Student: The target is thermostable hemolysin: MLMARLPHESETAAPPTVLTSHGVDDPRRGEVEHFIRDVFARHYGAEVRHFAPTLVTLRDGGEIIAAAGYRSAAESPLFLERYLSSPVERLLASDDGIAPRRDGIVEVGHLAAGRAGAGRRLIALMGPHLAARDFTWVVGTLTSELRHLFLRLGVTPLALGTADPLALGEDGAQWGSYYEHRPVVLAGHLRQALRRLARELRQAGGDAR

The starting binder is: LAEVLAEMFKTGFMTQETAFQIMKNSPKLFKEFLKKLKKRGVDLDDPDVKEMKKEFKKLYPDFKDD

The two are predicted to dock like this:
């Protein structure tokens, strides 16, 4: 379900773009699902049949240029937990044995970009967006291309396991060539990523002092 | 969190519309954001900041900034 690939992207100037959320009852939700479906079909020959309850878009003049979906671990098992040997929160337990609560864990997937640089920008805005909704851990199934992008954004992910298509049984075939991109289940601590982002933004723009 | 959002807004990384969409469910977060902007020298009478306050009052008619 939550498998994502970005095309190769170059960094661009910060465009005047708008982040918008779409729940299951949003009248514009079908447009977002169509966009994601088209990107996954083109890149992987994959058929995305099920979407996360919340879809988020980055829009330029109303046009969707990137999209992603997310699902709280509090409400249901995560799609990526099908790849894991334990519930996700047990794999995130600290050295002192304290596991995060499931209501602080969010799975991000369906990451699709239709314009160079749009995926990177959406990923950067997803951090504060999810933090504003009280999530502390972001988990996802990332292709090798996406993992390199996250490292460039200063996120040091924690590897939780490989995404073996055999874990999906018959549903694995619907993803076309997706598994040729060696997806891995990864987790990132949102507060740490946000602190690095804030520091870098201050350094890049903060010569005024 | 409010600190990150204030930096992103001040540096032009995100528009006032995106900032509103991120914070729209939390008037408390928006109040802290305004405090962090003021601390960073941003004029709270700036048109983009005023637009965000206007949008927040539509969702929360009792909203009052400090």
């Amino acid at each position: 379900m939550l498998m994502a690939r970005l095309p190769h992207e170059s960094e661009t100037a910060a465009p005047p773009t708008v982040l918008t959320s779409h729940g299951v009852d949003d009248p514009r939700r079908g447009e977002v699902e169509h966009f994601i479906r088209d990107v996954f079909a083109r890149h992987y020959g994959a058929e995305v049949r099920h979407f996360a309850p919340t879809l988020v878009t980055l829009r330029d003049g109303g046009e969707i240029i990137a999209a992603a979906g997310y699902r709280s671990a509090a409400e249901s098992p995560l799609f990526l937990e099908r790849y894991l040997s334990s519930p996700v929160e047990r794999l995130l337990a600290s050295d002192d044995g304290i596991a995060p609560r499931r209501d602080g864990i969010v799975e991000v997937g369906h990451l699709a970009a239709g314009r160079a640089g749009a995926g990177r920008r959406l990923i950067a805005l997803m951090g504060p967006h999810l933090a504003a909704r009280d999530f502390t851990w972001v988990v996802g199934t990332l292709t090798s291309e996406l993992r390199h992008l996250f490292l460039r954004l200063g996120v040091t992910p924690l590897a939780l396991g490989t995404a073996d298509p055999l874990a999906l049984g018959e549903d694995g075939a619907q993803w076309g060539s997706y598994y040729e991109h060696r997806p891995v289940v990864l987790a990132g601590h949102l507060r740490q990523a946000l602190r690095r982002l804030a520091r870098e933004l201050r350094q890049a723009g903060g010569d005024a002092r | 969190l409010a600190e990150v959002l204030a930096e992103m807004f001040k540096t032009g990384f995100m528009t006032q519309e995106t900032a509103f969409q991120i914070m729209k469910n939390s008037p408390k977060l928006f109040k802290e954001f305004l405090k962090k902007l003021k601390k960073r020298g941003v004029d709270l009478d700036d048109p983009d900041v005023k637009e965000m306050k206007k949008e927040f009052k539509k969702l929360y008619p009792d909203f009052k900034d400090d």

Tutor: Every structure and outcome here is computed, and none has been confirmed by experiment.

Student: Can mutating binder glutamine 21 to glutamate be regarded as beneficial?

Tutor: Yes, it is predicted to help, and this variant becomes the parent for further mutations. Glu21 keeps the backbone hydrogen bond to target Arg133 and adds hydrogen bonds to the backbone and side chain of target Ser21. A carboxylate, a strong acceptor, probably suits those donors.

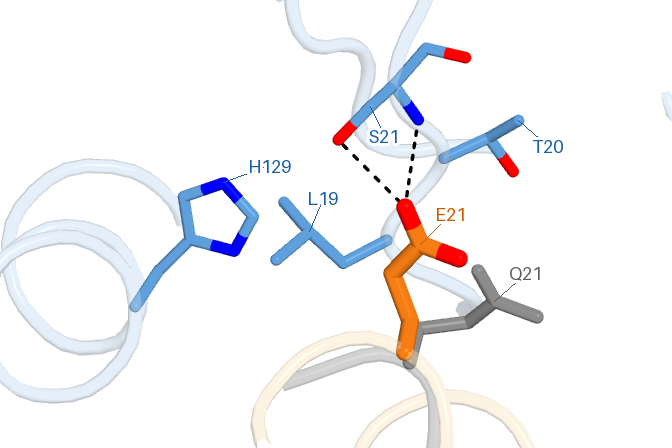
Glutamine 21 (gray) to glutamate (orange), with target Leu19, Thr20, Ser21 and His129 in blue. Each close-up shows one of several predicted models, with close polar atoms joined by dashes; some don't hold up in repeat predictions, and the text doesn't count them.

Student: Does leucine 5 to tryptophan, with glutamate 21 back to glutamine, improve recognition?

Tutor: No, predicted recognition worsens greatly. The bonds to target Ser21 disappear. Trp5 reaches beyond target Pro128 to Ala131 and Ala132, while binder Leu1 loses Pro128 and Ala132. Both crowding and the reversion may contribute.

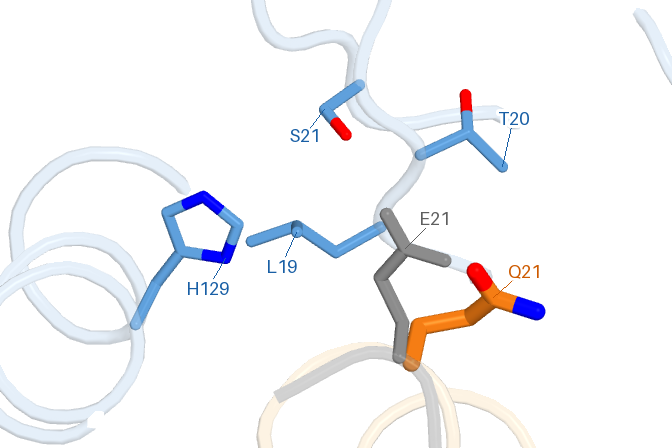
Glutamate 21 to glutamine, beside target Ser21 and His129.

Student: I'm thinking about threonine 11 to valine, glycine 12 to valine and arginine 40 to tryptophan. Worth it?

Tutor: Probably not; binding is predicted to fall sharply. The original residues have no steady hold on the target, and the variant cannot be placed reliably, so contacts offer no explanation.

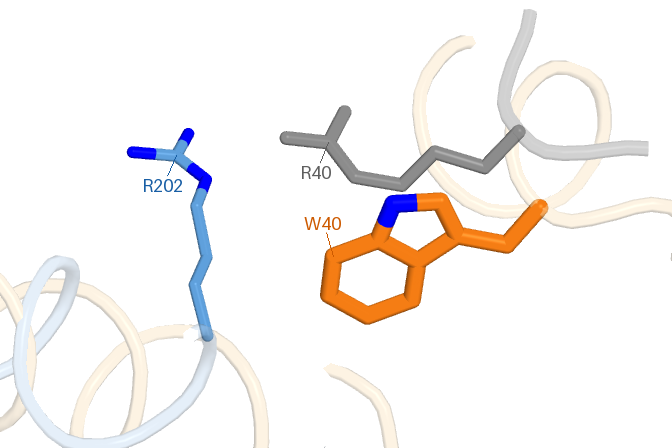
Arginine 40 to tryptophan, overlaid on the parent's pose near target Arg202.

Student: So if I mutate glutamate 51 to lysine, does binding go down?

Tutor: No, it is predicted to hold about steady, and the parent stays. Neither side chain at this helix 4 position keeps contact with the target.

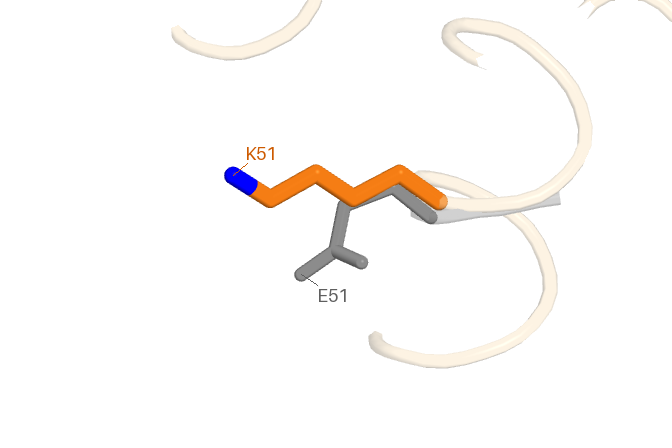
Glutamate 51 to lysine, with no target residue close enough to draw.

Student: Can glycine 12 to tryptophan with phenylalanine 13 to aspartate be considered beneficial?

Tutor: No, the pair is predicted to be detrimental. Loop residue Phe13 lies against target Ala124, Leu125 and Leu201, and its backbone bonds to Arg121. Asp13 only grazes Arg121, and Trp12 finds no lasting contact. Aspartate probably suits this nonpolar patch poorly, though either mutation could be responsible.

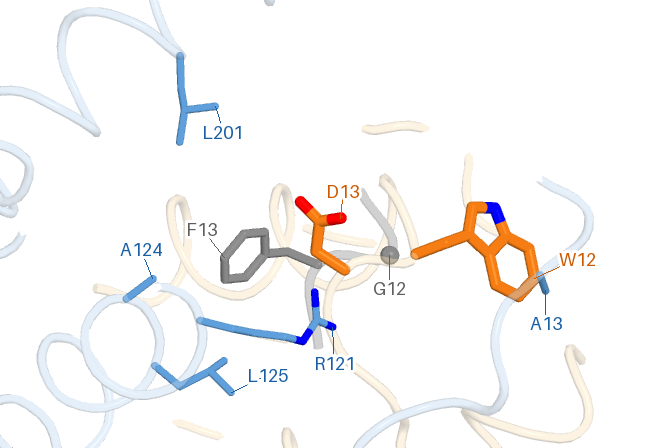
Glycine 12 to tryptophan and phenylalanine 13 to aspartate, near target Arg121, Ala124, Leu125 and Leu201.

Student: Do glutamate 17 to isoleucine and leucine 29 to isoleucine improve recognition?

Tutor: No, predicted recognition worsens. Position 17 still meets target Val18, and position 29 target Ala132, so the contacts leave the decline unexplained.

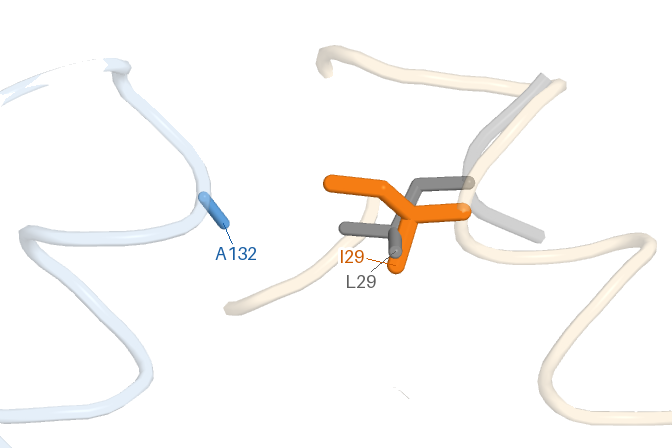
Leucine 29 to isoleucine, beside target Ala132.

Student: Are threonine 11 to asparagine and lysine 24 to tyrosine worth making?

Tutor: Probably not; weaker binding is expected. Asn11 just brushes target Leu201, and Tyr24, like the lysine, only skims target Arg133. Neither contact accounts for the loss.

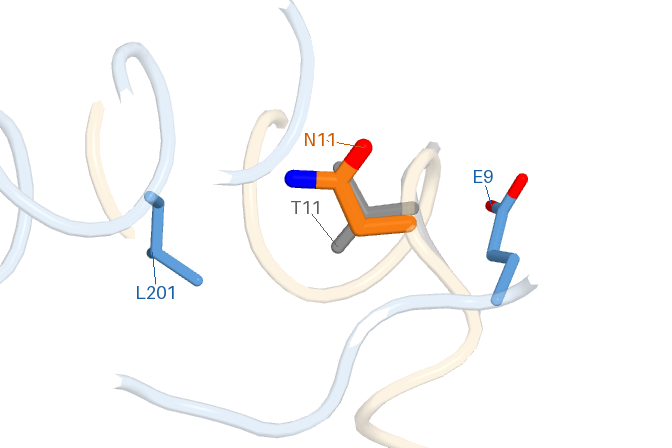
Threonine 11 to asparagine, near target Glu9 and Leu201.

Student: If I introduce lysine 36 to glutamate, does binding drop?

Tutor: No, predicted binding is about the same, and the mutation is set aside. This helix 3 position has no stable target contact with either charge.

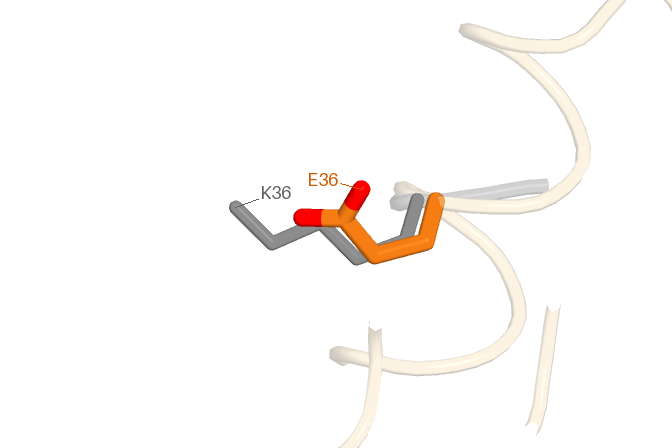
Lysine 36 to glutamate, with no target residue within drawing range.

Student: Is leucine 1 to tryptophan, with glutamate 17 to isoleucine, beneficial?

Tutor: No, it is predicted to be highly detrimental, and no trustworthy pose emerges. Leu1 rests against target Pro128, Ala131 and Ala132, where tryptophan may be too bulky. Ile17 also appeared in an earlier losing trial, so it may share the blame.

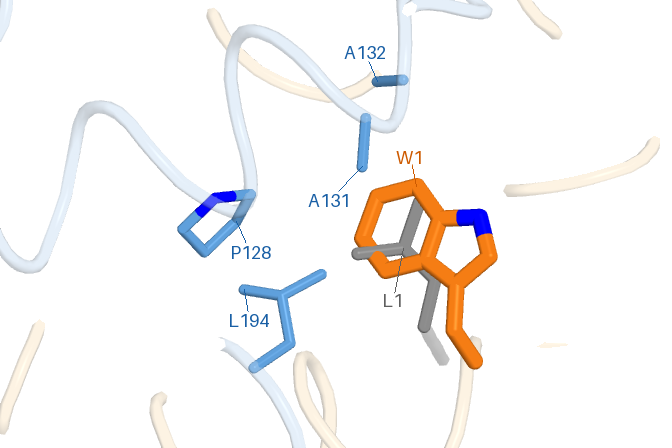
Leucine 1 to tryptophan, near target Pro128, Ala131, Ala132 and Leu194.

Student: Do leucine 1 to phenylalanine, glycine 12 to alanine and methionine 14 to glutamate confer better recognition?

Tutor: No, predicted recognition is far worse, and the binder's placement is uncertain. The trial enlarges position 1, removes a flexible loop glycine and puts charge where Met14 grazes target Leu125. It cannot separate these effects.

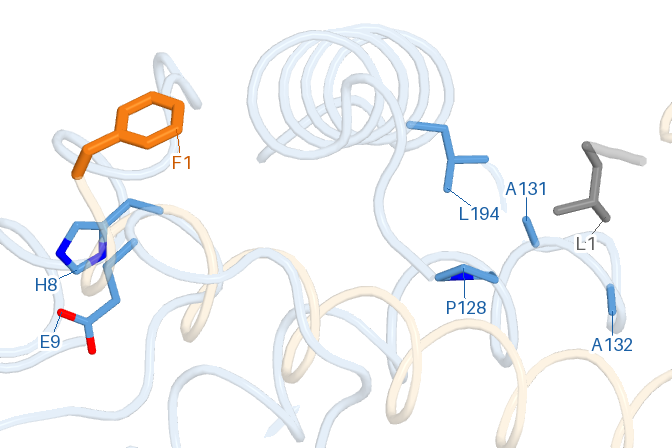
Leucine 1 to phenylalanine, overlaid on the parent's pose near target Pro128, Ala131 and Ala132.

Student: What about phenylalanine 13 to proline, lysine 39 to glutamate and arginine 40 to lysine? Worth it?

Tutor: Probably not; a large fall in binding is predicted. Pro13 loses the ring's packing and the backbone bond to target Arg121, and binder Ile22 loses its bond to target Arg133. A new salt bridge from binder Glu3 to target Arg202 does not compensate. Positions 39 and 40 lack steady contacts, making proline the likeliest cause, though it is not tested alone.

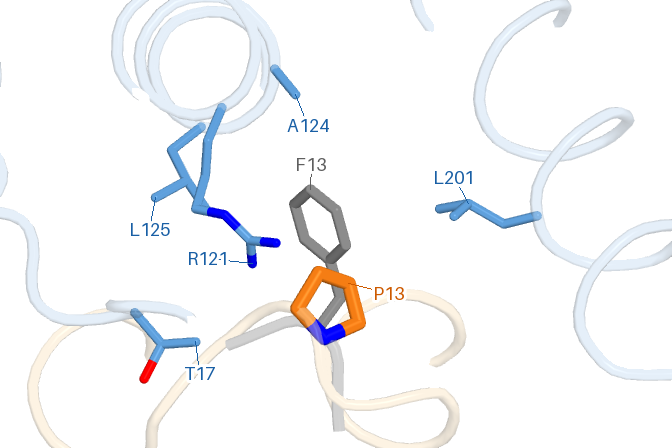
Phenylalanine 13 to proline, near target Arg121, Ala124, Leu125 and Leu201.

Student: So if I introduce only glycine 12 to alanine, does binding go down?

Tutor: Yes, predicted binding drops steeply, with no dependable pose. Gly12 has no steady target contact, so the loop may need a backbone shape that glycine adopts most easily. That could also contribute to the earlier losses involving this position.

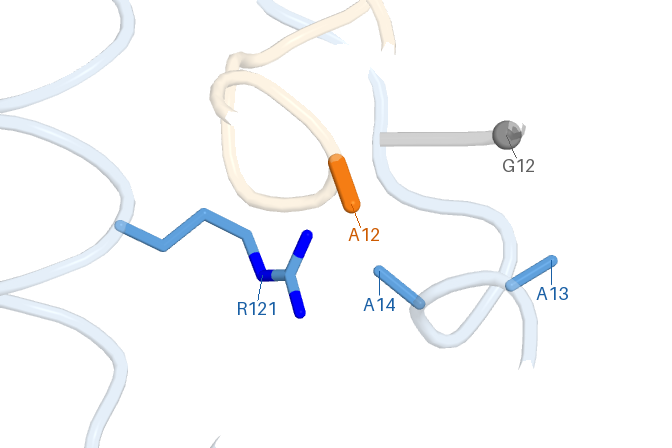
Glycine 12 to alanine, overlaid on the parent's pose near target Ala13, Ala14 and Arg121.

Student: Can methionine 8 to glutamate be regarded as beneficial?

Tutor: No, it is predicted to be severely detrimental, leaving the pose unresolved. Met8, in helix 1, lies against target Pro128 and Leu197, where burying a charge is probably costly.

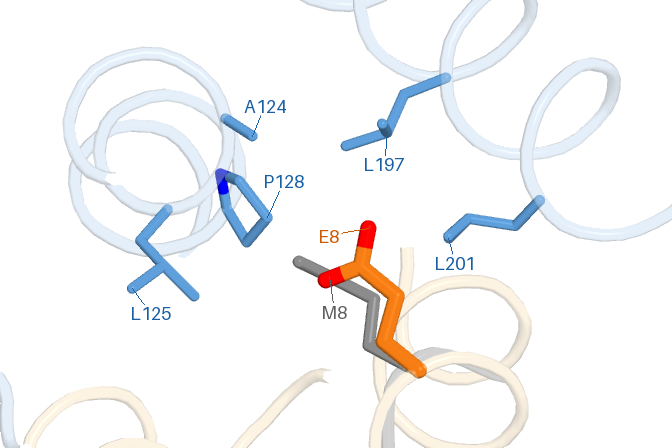
Methionine 8 to glutamate, overlaid on the parent's pose near target Leu125, Pro128 and Leu197.

Student: Do leucine 1 to valine, glutamate 7 to leucine and threonine 11 to lysine improve recognition?

Tutor: Yes, predicted recognition improves, and all three enter the parent. Val1 keeps target Pro128 and Ala131. Leu7 extends beyond target Leu201 to Ala198 and Arg202, and Lys11 reaches target Leu201 and Gly205. Binder Glu3 gains a salt bridge to Arg202, though binder Met8 and Phe13 lose some packing. Broader nonpolar coverage of this target helix may explain the gain, but no mutation is isolated.

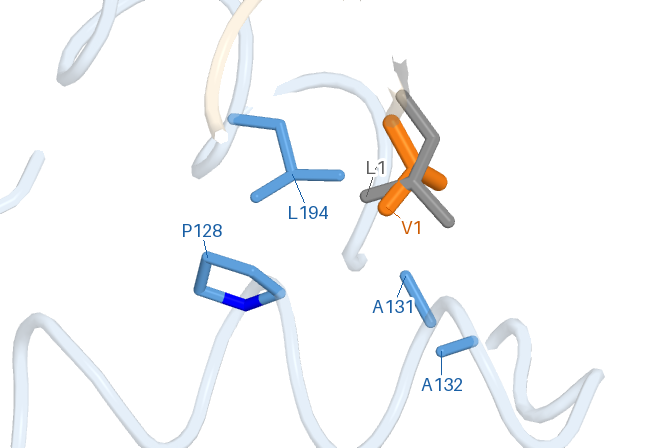
Leucine 1 to valine, near target Pro128, Ala131, Ala132 and Leu194.

Student: I'm considering leucine 7 to methionine, glutamate 21 to aspartate and leucine 29 to lysine. Worthwhile?

Tutor: Probably not; much weaker binding is expected, and the complex cannot be modelled confidently. Aspartate may fall short of target Ser21, lysine brings charge to target Ala132, and methionine may fit less well around target Leu201. Any could matter.

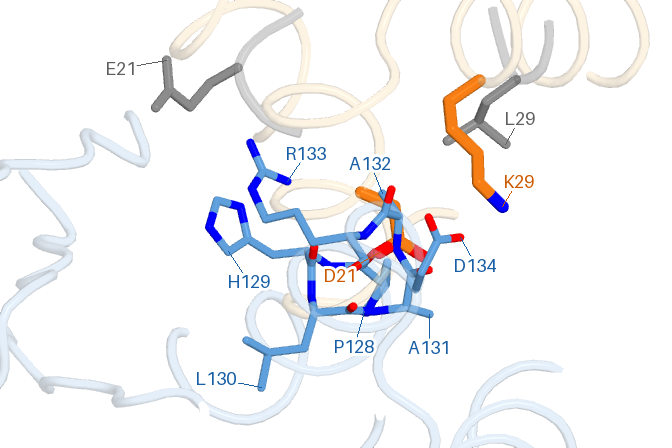
Glutamate 21 to aspartate and leucine 29 to lysine, overlaid on the parent's pose near target His129, Ala132 and Arg133.

Student: If I introduce leucine 5 to isoleucine and lysine 36 to glutamate, does binding go down?

Tutor: No, it is predicted to rise, and both are kept. Ile5 still meets target Pro128, which binder Ile22 now touches too, and binder Arg40 no longer sits near the like-charged target Arg202. Glu36 has no steady contact and was neutral in an earlier parent, suggesting that Ile5 matters more.

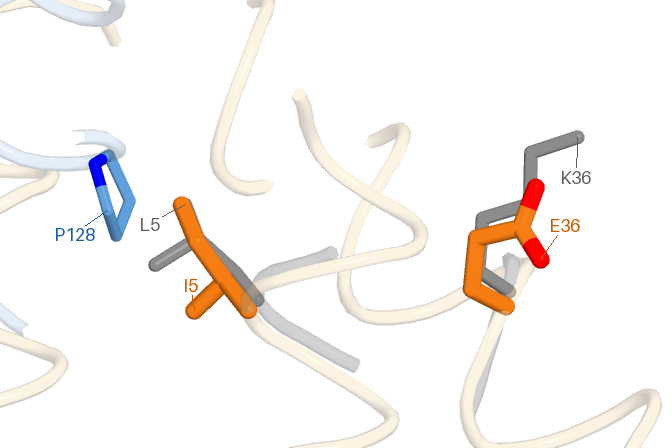
Leucine 5 to isoleucine and lysine 36 to glutamate, with target Pro128.

Student: Which design is best overall?

Tutor: The one carrying Val1, Ile5, Leu7, Lys11, Glu21 and Glu36. It is predicted to be far better than the start, with a confidently modelled interface: VAEVIALMFKKGFMTQETAFEIMKNSPKLFKEFLKELKKRGVDLDDPDVKEMKKEFKKLYPDFKDD

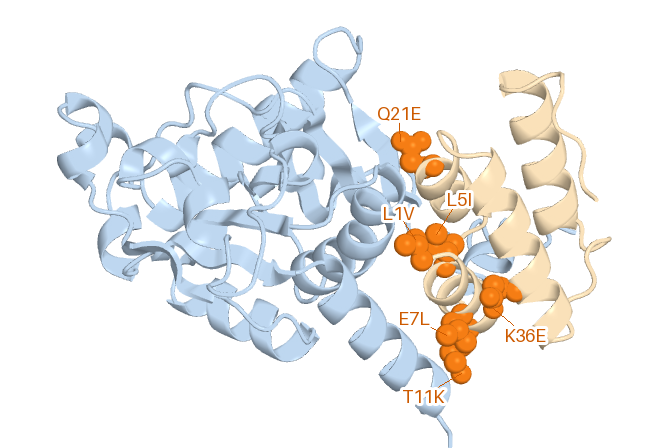
The final complex, with the target pale blue, the binder pale orange and mutated side chains as orange spheres.

Student: What does this target want from a binder?

Tutor: The predictions favor glutamate at binder position 21, bonding to target Ser21. They favor moderately sized aliphatic residues at 1, 5, 22 and 29 against target Pro128 through Ala132. Along target Leu194 through Arg202, they favor the binder's combination of nonpolar Val4 and Leu7, long-chained Lys11 and acidic Glu3. Binder Phe13, Thr18 and Ile22 add hydrogen bonds to target Arg121, Leu19 and Arg133, respectively.

They argue against replacing binder Gly12 or putting glutamate at 8. Less certainly, because those mutations came in groups, they disfavor aromatics at 1 or 5 and the loss of Phe13. Charge reversals at 36 or 51 do little alone.